Designing a minibinder against a RelE/ParE family toxin

The target is a RelE/ParE family toxin from a type II toxin-antitoxin system of Alteromonadaceae.

Its sequence, possibly one domain of the protein: MPEFWLSPKAEQDLESIWVYSFEHWGLVKADQYIDSLFSAFNELANSSKLAISCDHIRVGYRFCREGKHVIYFKITDYGITITRILHERMLPSIHL

The starting binder, 64 residues long: MDYNYIKIARILLRALKRVKKKGSKISQKKLKEAAKYMLKIFKKWYKNNEVVKKLKKELKKILK

In silico complex, binder last:
């Protein structure tokens, strides 16, 4: 079964996203948003059609947009590793 | 057992602890509501899981 794994930085990104969402939009919206991100991770682990290469920034990286964030990941033998989850307004060349 | 659900639960608990530590922008009532909601979700996911039992104990410390 294909799986996704989270890097330590991606875990911190999720933590920060939940905190921000909870503080500004409340519990229900924060939970729904985190759930949508995890659904996207599973979809990416099972399908490459949502992925766009970002080899021009870092070789072997792909990305997919979900809500207000861009999910950066690498493909592995057993699925994917999520490396970062950056807000859509952040420049990947600086933050990757 | 799905290791990703345990990881999610730990991330959410850490995030809630960060909100509690910051304190001043979120009322204790809202913090309590969030902790109770997480406890309900953890019970639904893993009734008899020992890791979830430990996470529930940490959550109850936030509620006290």
């Amino acid at each position: 079964m294909p799986e996704f794994w989270l890097s330590p930085k991606a875990e911190q990104d999720l933590e920060s996203i939940w905190v921000y969402s909870f503080e500004h939009w409340g519990l229900v919206k924060a939970d729904q948003y985190i759930d949508s991100l995890f659904s996207a991770f599973n979809e990416l682990a099972n399908s490459s059609k949502l992925a766009i290469s970002c080899d021009h920034i870092r070789v072997g990286y792909r990305f997919c947009r979900e809500g207000k964030h861009v999910i950066y990941f690498k493909i592995t033998d057993y699925g994917i590793t999520i490396t970062r989850i950056l807000h859509e307004r952040m420049l990947p060349s600086i933050h990757l | 057992m799905d290791y990703n659900y345990i990881k999610i639960a730990r991330i959410l608990l850490r995030a809630l602890k960060r909100v509690k530590k910051k304190g001043s922008k979120i009322s204790q009532k809202k913090l309590k509501e969030a902790a109770k909601y997480m406890l309900k979700i953890f019970k639904k996911w893993y009734k008899n899981n020992e890791v979830v039992k430990k996470l529930k104990k940490e959550l109850k410390k936030i509620l006290k």

The site is mostly helical. Target L14, W18, V19, F22, L27, I34 and F38 offer nonpolar surface, among the acidic E11, E15, E23, D31 and D35. The binder covers it with its first two helices and their connecting loop. All structures and effects on binding here are computed, not measured.

Candidate 1 makes L12E and R14N in helix 1, where the leucine lies against target W18 and the arginine forms salt bridges with target E11 and E15. My read on the prediction: probably a gain in affinity. Binder E12 still meets target W18, despite the like charge of target D31 nearby, and N14 hydrogen-bonds to target E15. Added packing on target I34 and F38 elsewhere along the helix may explain the gain. Both replacements are kept.

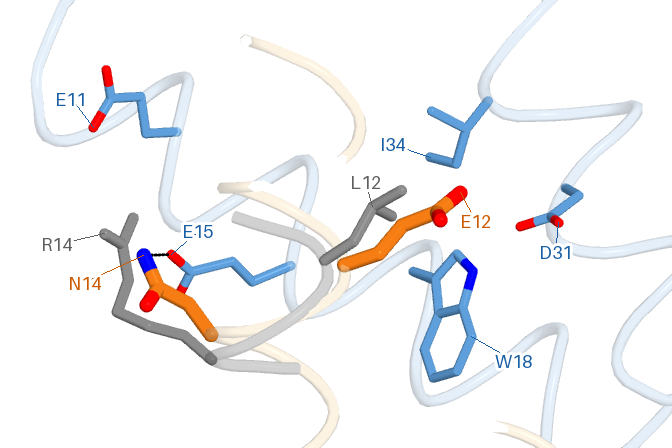
L12E and R14N near target E15, W18 and D31, with old side chains gray, new ones orange and target residues blue. Only one of the repeated predictions is pictured each time, with dashes for its possible hydrogen bonds; only those that persist from model to model count as bonds in the text.

Candidate 2 tries L16F, K30E and Y37W. The old residues touch target W18, F22 (faintly) and L27, respectively. Predicted binding comes out weaker than for the running best. The larger rings find no new partners, while binder K22 loses target E23 and binder M38 loses target W18, suggesting a disturbed fit.

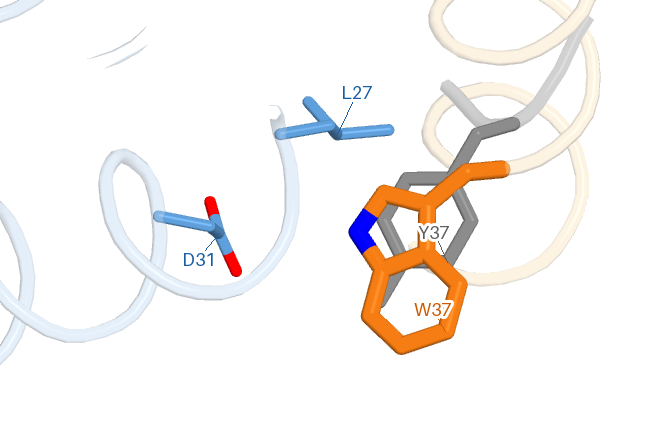
Y37W beside target L27 and D31.

Candidate 3 combines N4L, R18K and L31T. The asparagine contacts target F4 and F38, the arginine target E15 and S16, and the leucine nothing consistently. The variant is modelled as equivalent to the running best and is set aside. Binder K18 retains the salt bridge to target E15, and a new bridge from binder K7 to target E11 may offset the one binder K22 loses.

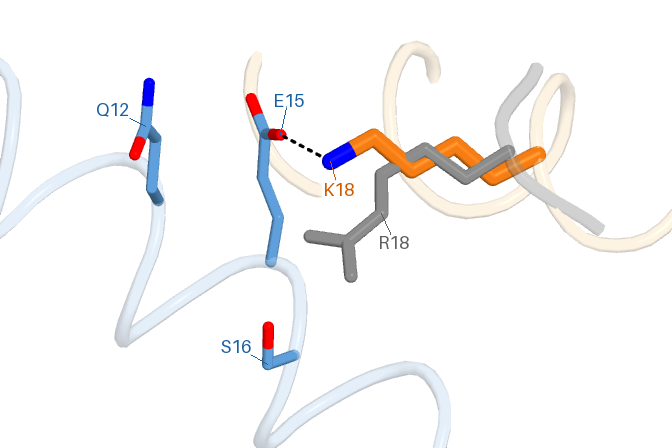
R18K beside target Q12, E15 and S16.

Candidate 4 makes E12T, K30L and Y37F, at positions facing target W18, F22 and L27. I read the prediction as a probable loss in affinity. All three new residues rest on those same partners, and binder N4 leaves target F38. These small differences do not clearly explain the result.

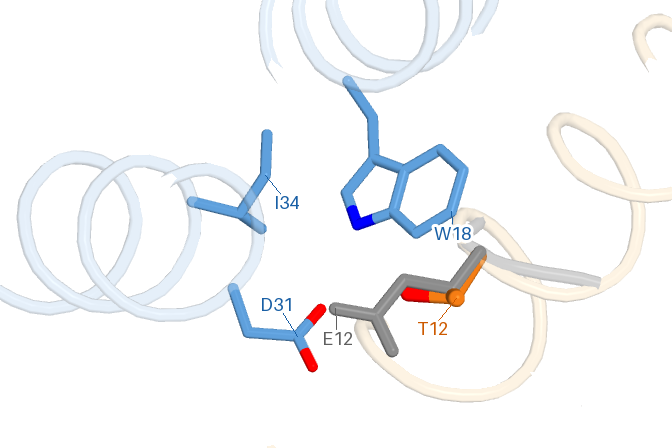
E12T near target W18, D31 and I34.

Candidate 5 pairs R18K with M38Y. The arginine engages target E15 and S16, and the methionine, in helix 2, lies on target W18. Computed binding comes out stronger than for the running best. Binder Y38 hydrogen-bonds to target W18 and reaches target L27, while binder Y37 regains a hydrogen bond to target D31. A ring offering both packing and a polar tip plausibly helps, although its effect is not isolated. Both replacements carry forward.

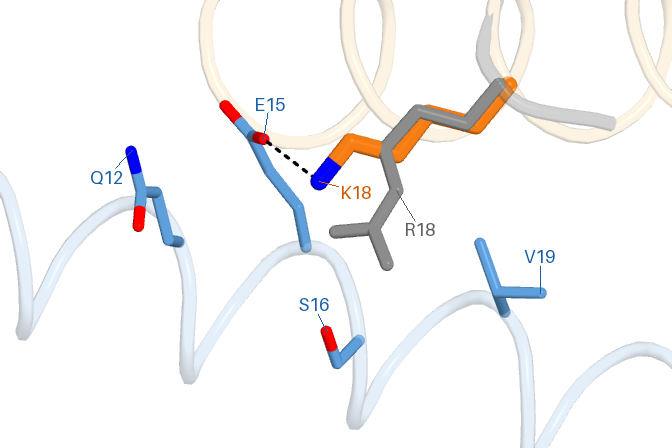
R18K with target E15, S16 and V19.

Candidate 6 tries I11W and K30I. The isoleucine nestles among target E11, L14 and E15, and the lysine leans on target F22. The variant behaves in the model as a severely compromised binder. No reliable placement emerges, so there are no contacts to inspect; tryptophan may simply be too large here.

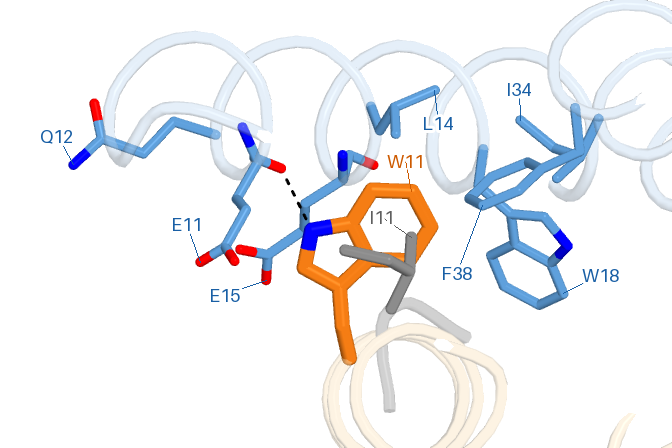
I11W with target E11, L14, E15 and F38.

Candidate 7 makes K18R, K22N and K30I. These lysines meet target E15, E23 and F22, respectively. My read: affinity is expected to fall. Binder R18 adds hydrogen bonds, but N22 gives up the salt bridge and binder V19 parts from target F22. A looser end of helix 1 is a possible cause, though candidate 3 lost that bridge without net cost.

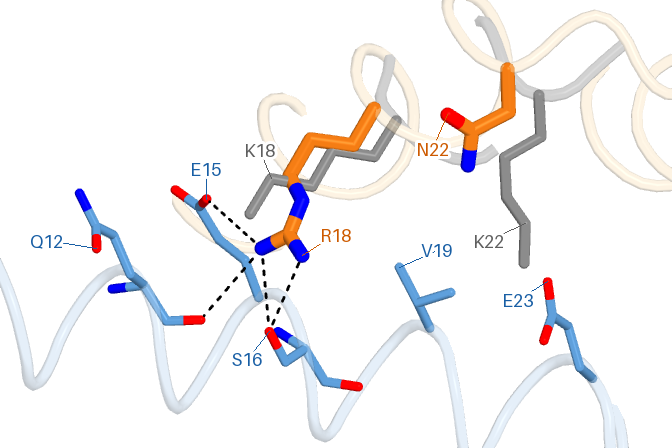
K18R and K22N near target E15, S16 and E23.

Candidate 8 brings I11V and K22R, replacing the isoleucine beside target E11, L14 and E15 and the lysine paired with target E23. Predicted binding comes out about equal, and the running best stands. Valine still covers target L14 and E15, and arginine keeps the bridge, so the essential chemistry seems preserved.

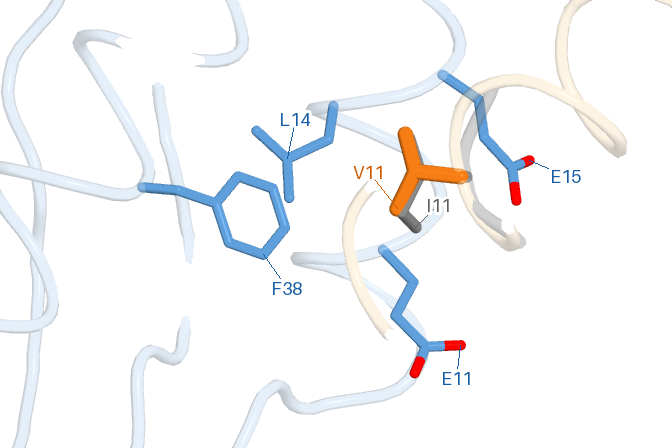
I11V among target E11, L14, E15 and F38.

Candidate 9 combines D2S, N4Q and A15P. The aspartate has no regular partner, the asparagine meets target F4 and N42, and the alanine sits against target E15 and W18. This variant is modelled as a compromised binder. It shifts on the target, and binder I8 loses target F38. Proline lacks the backbone NH that helical hydrogen bonding uses, so it may distort helix 1.

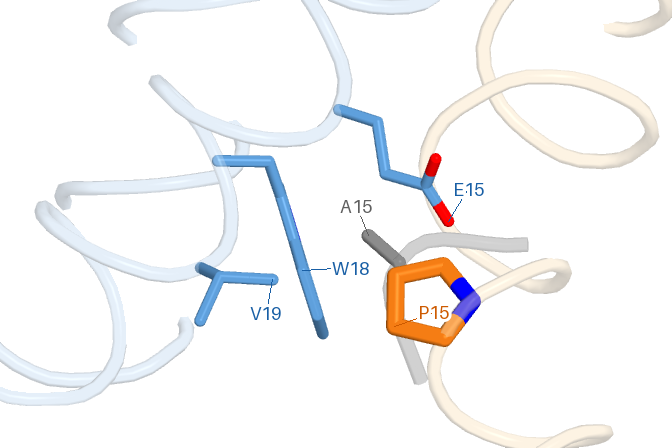
A15P against target E15, W18 and V19.

Candidate 10 makes N4G, K22S and A34W. The asparagine touches target F4 and N42, the lysine target E23, and the alanine target F22 and L27. The prediction points to a loss in affinity. Glycine and serine hold no lasting contacts, and binder W34 meets target W18 and L27 in a shifted complex. Lost polar contacts and added bulk could both contribute.

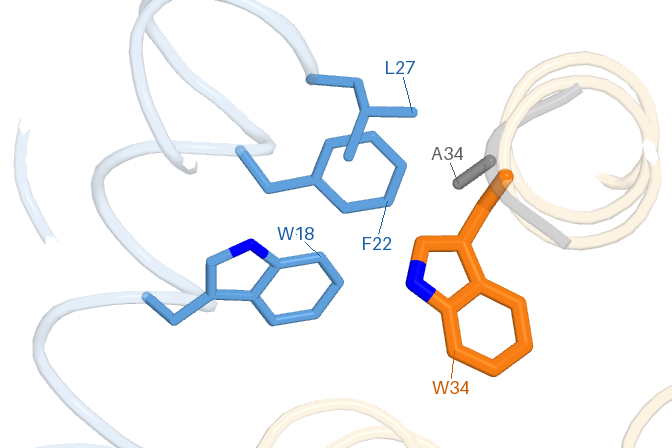
A34W near target W18, F22 and L27.

Candidate 11 tries I11D and A34I, where the old residues lie on target E11, L14 and E15, and on target F22 and L27. Computed binding comes out far weaker than for the running best, with no trustworthy arrangement of the complex. An aspartate between two target glutamates is probably repelled, and isoleucine may crowd position 34.

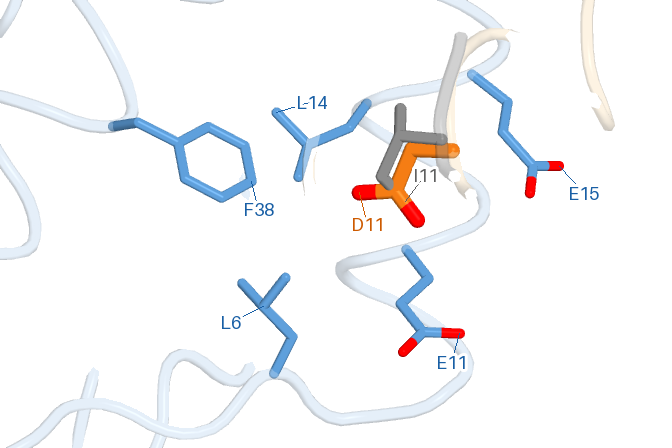
I11D laid onto the earlier design's pose, near target E11, L14 and E15.

Candidate 12 combines N4A, I41K and K56V. The asparagine contacts target F4 and N42, the isoleucine grazes target D31, and the lysine lies off the interface in helix 3. The variant is predicted to be an improved binder. Binder K41 now forms salt bridges with target D31 and D35, the likeliest reason, since it brings positive charge to an acidic patch. All three replacements are kept.

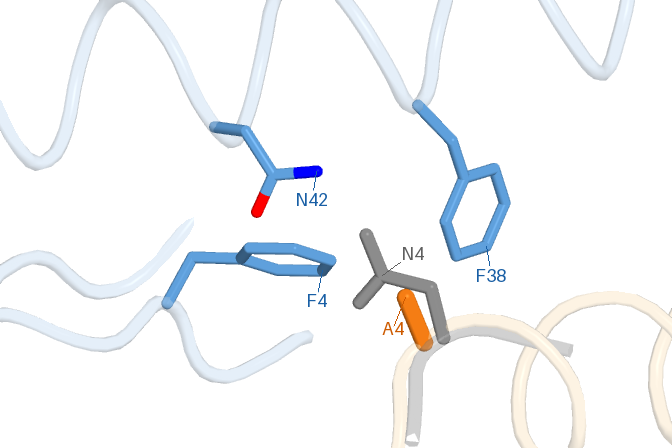
N4A near target F4, F38 and N42.

Candidate 13 makes I11V and Y37F. The isoleucine touches target E11, L14 and E15, while the tyrosine lies on target L27 and hydrogen-bonds to target D31. My read on the prediction: probably no real difference. Valine again covers target L14 and E15, and phenylalanine keeps the ring's packing, so the hydroxyl appears dispensable. Neither is adopted.

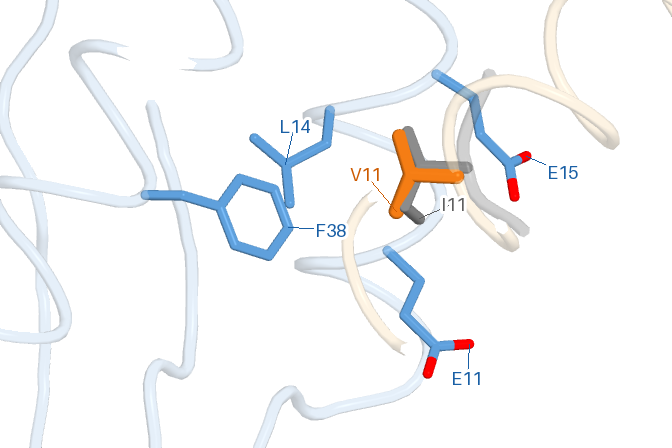
I11V beside target E11, L14 and E15.

Candidate 14 tries E12F, K18L and E33S. Binder E12 sits near target D31 and D35, K18 pairs with target E15, and E33 brushes target L27. Modelled binding comes out weaker than for the running best. The phenylalanine meets target W18 and I34, and the leucine target V19, but this packing perhaps fails to repay the lost salt bridge.

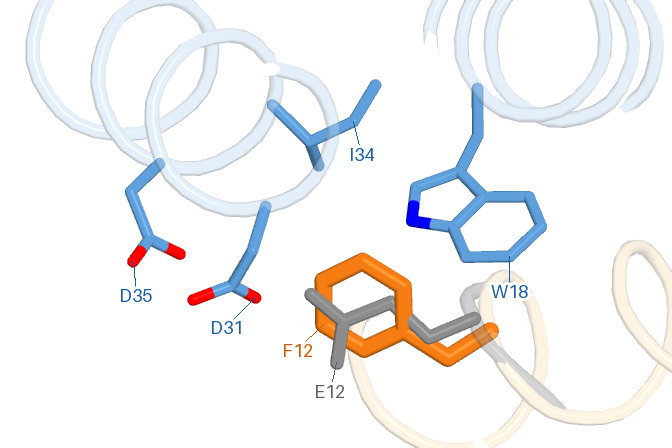
E12F near target W18, D31, I34 and D35.

Candidate 15 combines K7G, I8H and Y37W. The lysine hydrogen-bonds to the backbone of target F4, the isoleucine rests on target F38, and the tyrosine on target L27 and D31. The variant is computed to be a poorer binder. Histidine gains hydrogen bonding to target D35, but glycine drops the backbone bond, and binder V19 and K22 lose target F22 and E23. Glycine may also destabilize the helix.

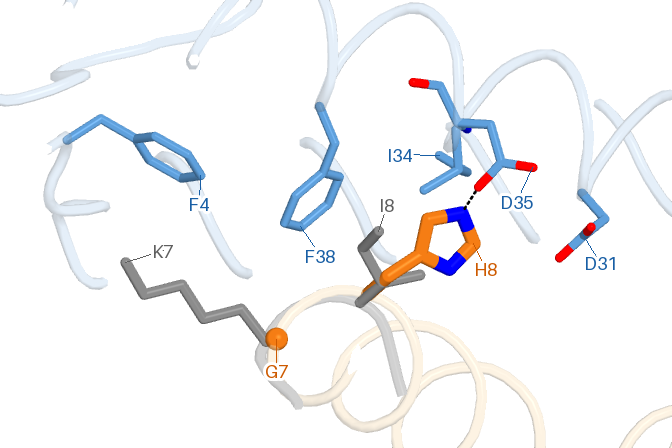
I8H and K7G near target F4, D35 and F38.

Candidate 16 makes A9F in helix 1, K25Y in the loop and L31I in helix 2, none at a position in steady contact with the target. I read this prediction as a probable gain in affinity. The new side chains also stay clear of the target. Binder E12 returns to target W18, but the contacts do not really explain the gain. All three carry forward.

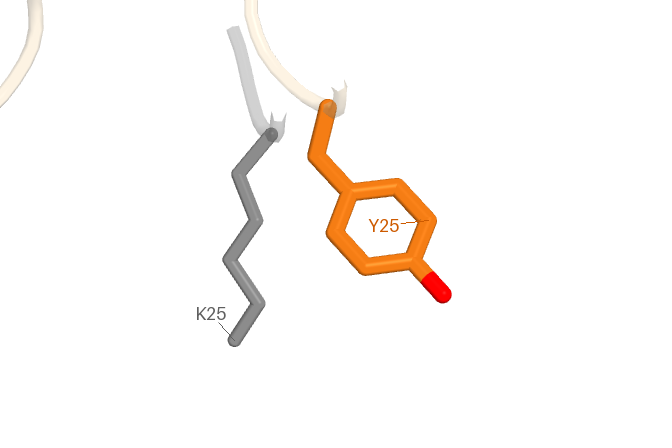
K25Y, with no target residue close enough to draw.

Candidate 17 tries M1K, I8T and K30H. The isoleucine lies on target F38, while the methionine and lysine only skim target E3 and F22. Predicted binding comes out weaker than for the running best. Threonine still meets target F38 but offers less nonpolar surface, and binder V19 loses target F22; either could matter.

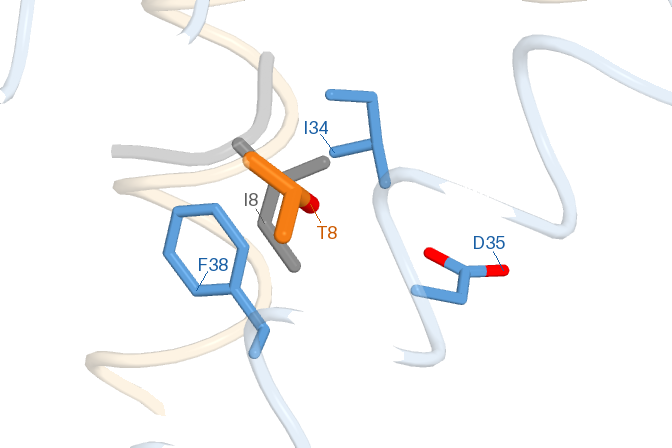
I8T beside target I34, D35 and F38.

Candidate 18 combines N14Q, A15I and K41E. The asparagine hydrogen-bonds to target E15, the alanine fits against target E15 and W18, and the lysine bridges target D31 and D35. The variant is modelled as a badly compromised binder. Binder E41 faces the like charge of target D31, the complex shifts, and binder I11 leaves target L14 and E15. Repulsion and crowding at position 15 probably act together.

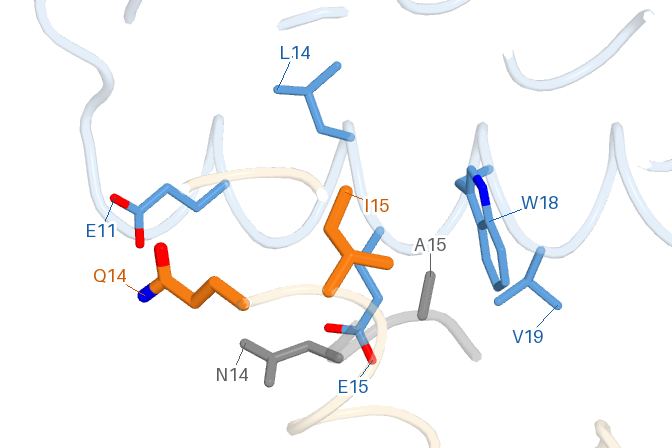
A15I and N14Q near target E11, E15 and W18.

The best design overall is candidate 16, predicted to bind far better than the start. It carries N4A, A9F, L12E, R14N, R18K, K25Y, L31I, M38Y, I41K and K56V.

Its sequence: MDYAYIKIFRIELNALKKVKKKGSYISQKKIKEAAKYYLKKFKKWYKNNEVVKKLVKELKKILK

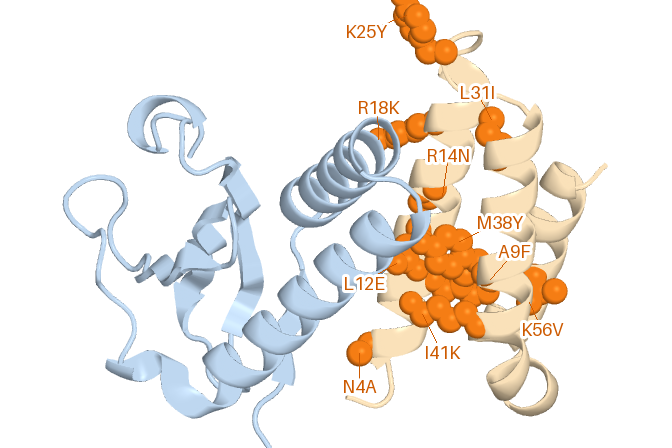
The final complex, target pale blue and binder pale orange, with side chains that differ from the start as orange spheres.

What does this target want? Since replacements come in groups, the lessons for single positions are inferences. The predictions favor a closely fitted nonpolar center: binder I8 on target F38, isoleucine or valine at 11 on target L14, binder L16 on target W18, and binder V19 and I26 on target F22. They favor small alanines at binder positions 15 and 34, tyrosine or phenylalanine at 37 over target L27, and tyrosine at 38 against target W18.

Around that center, they favor partners for the target's acids: binder N14 and K18 for target E15, lysine or arginine at 22 for target E23, and binder K41 for target D31 and D35. Binder E12 is an exception, retained despite its acidic neighbors. The predictions disfavor designs with tryptophan or aspartate at 11, proline or a larger side chain at 15, bulk at 34, tryptophan at 37, glycine at 7, polar residues at 8, or a negative charge at 41.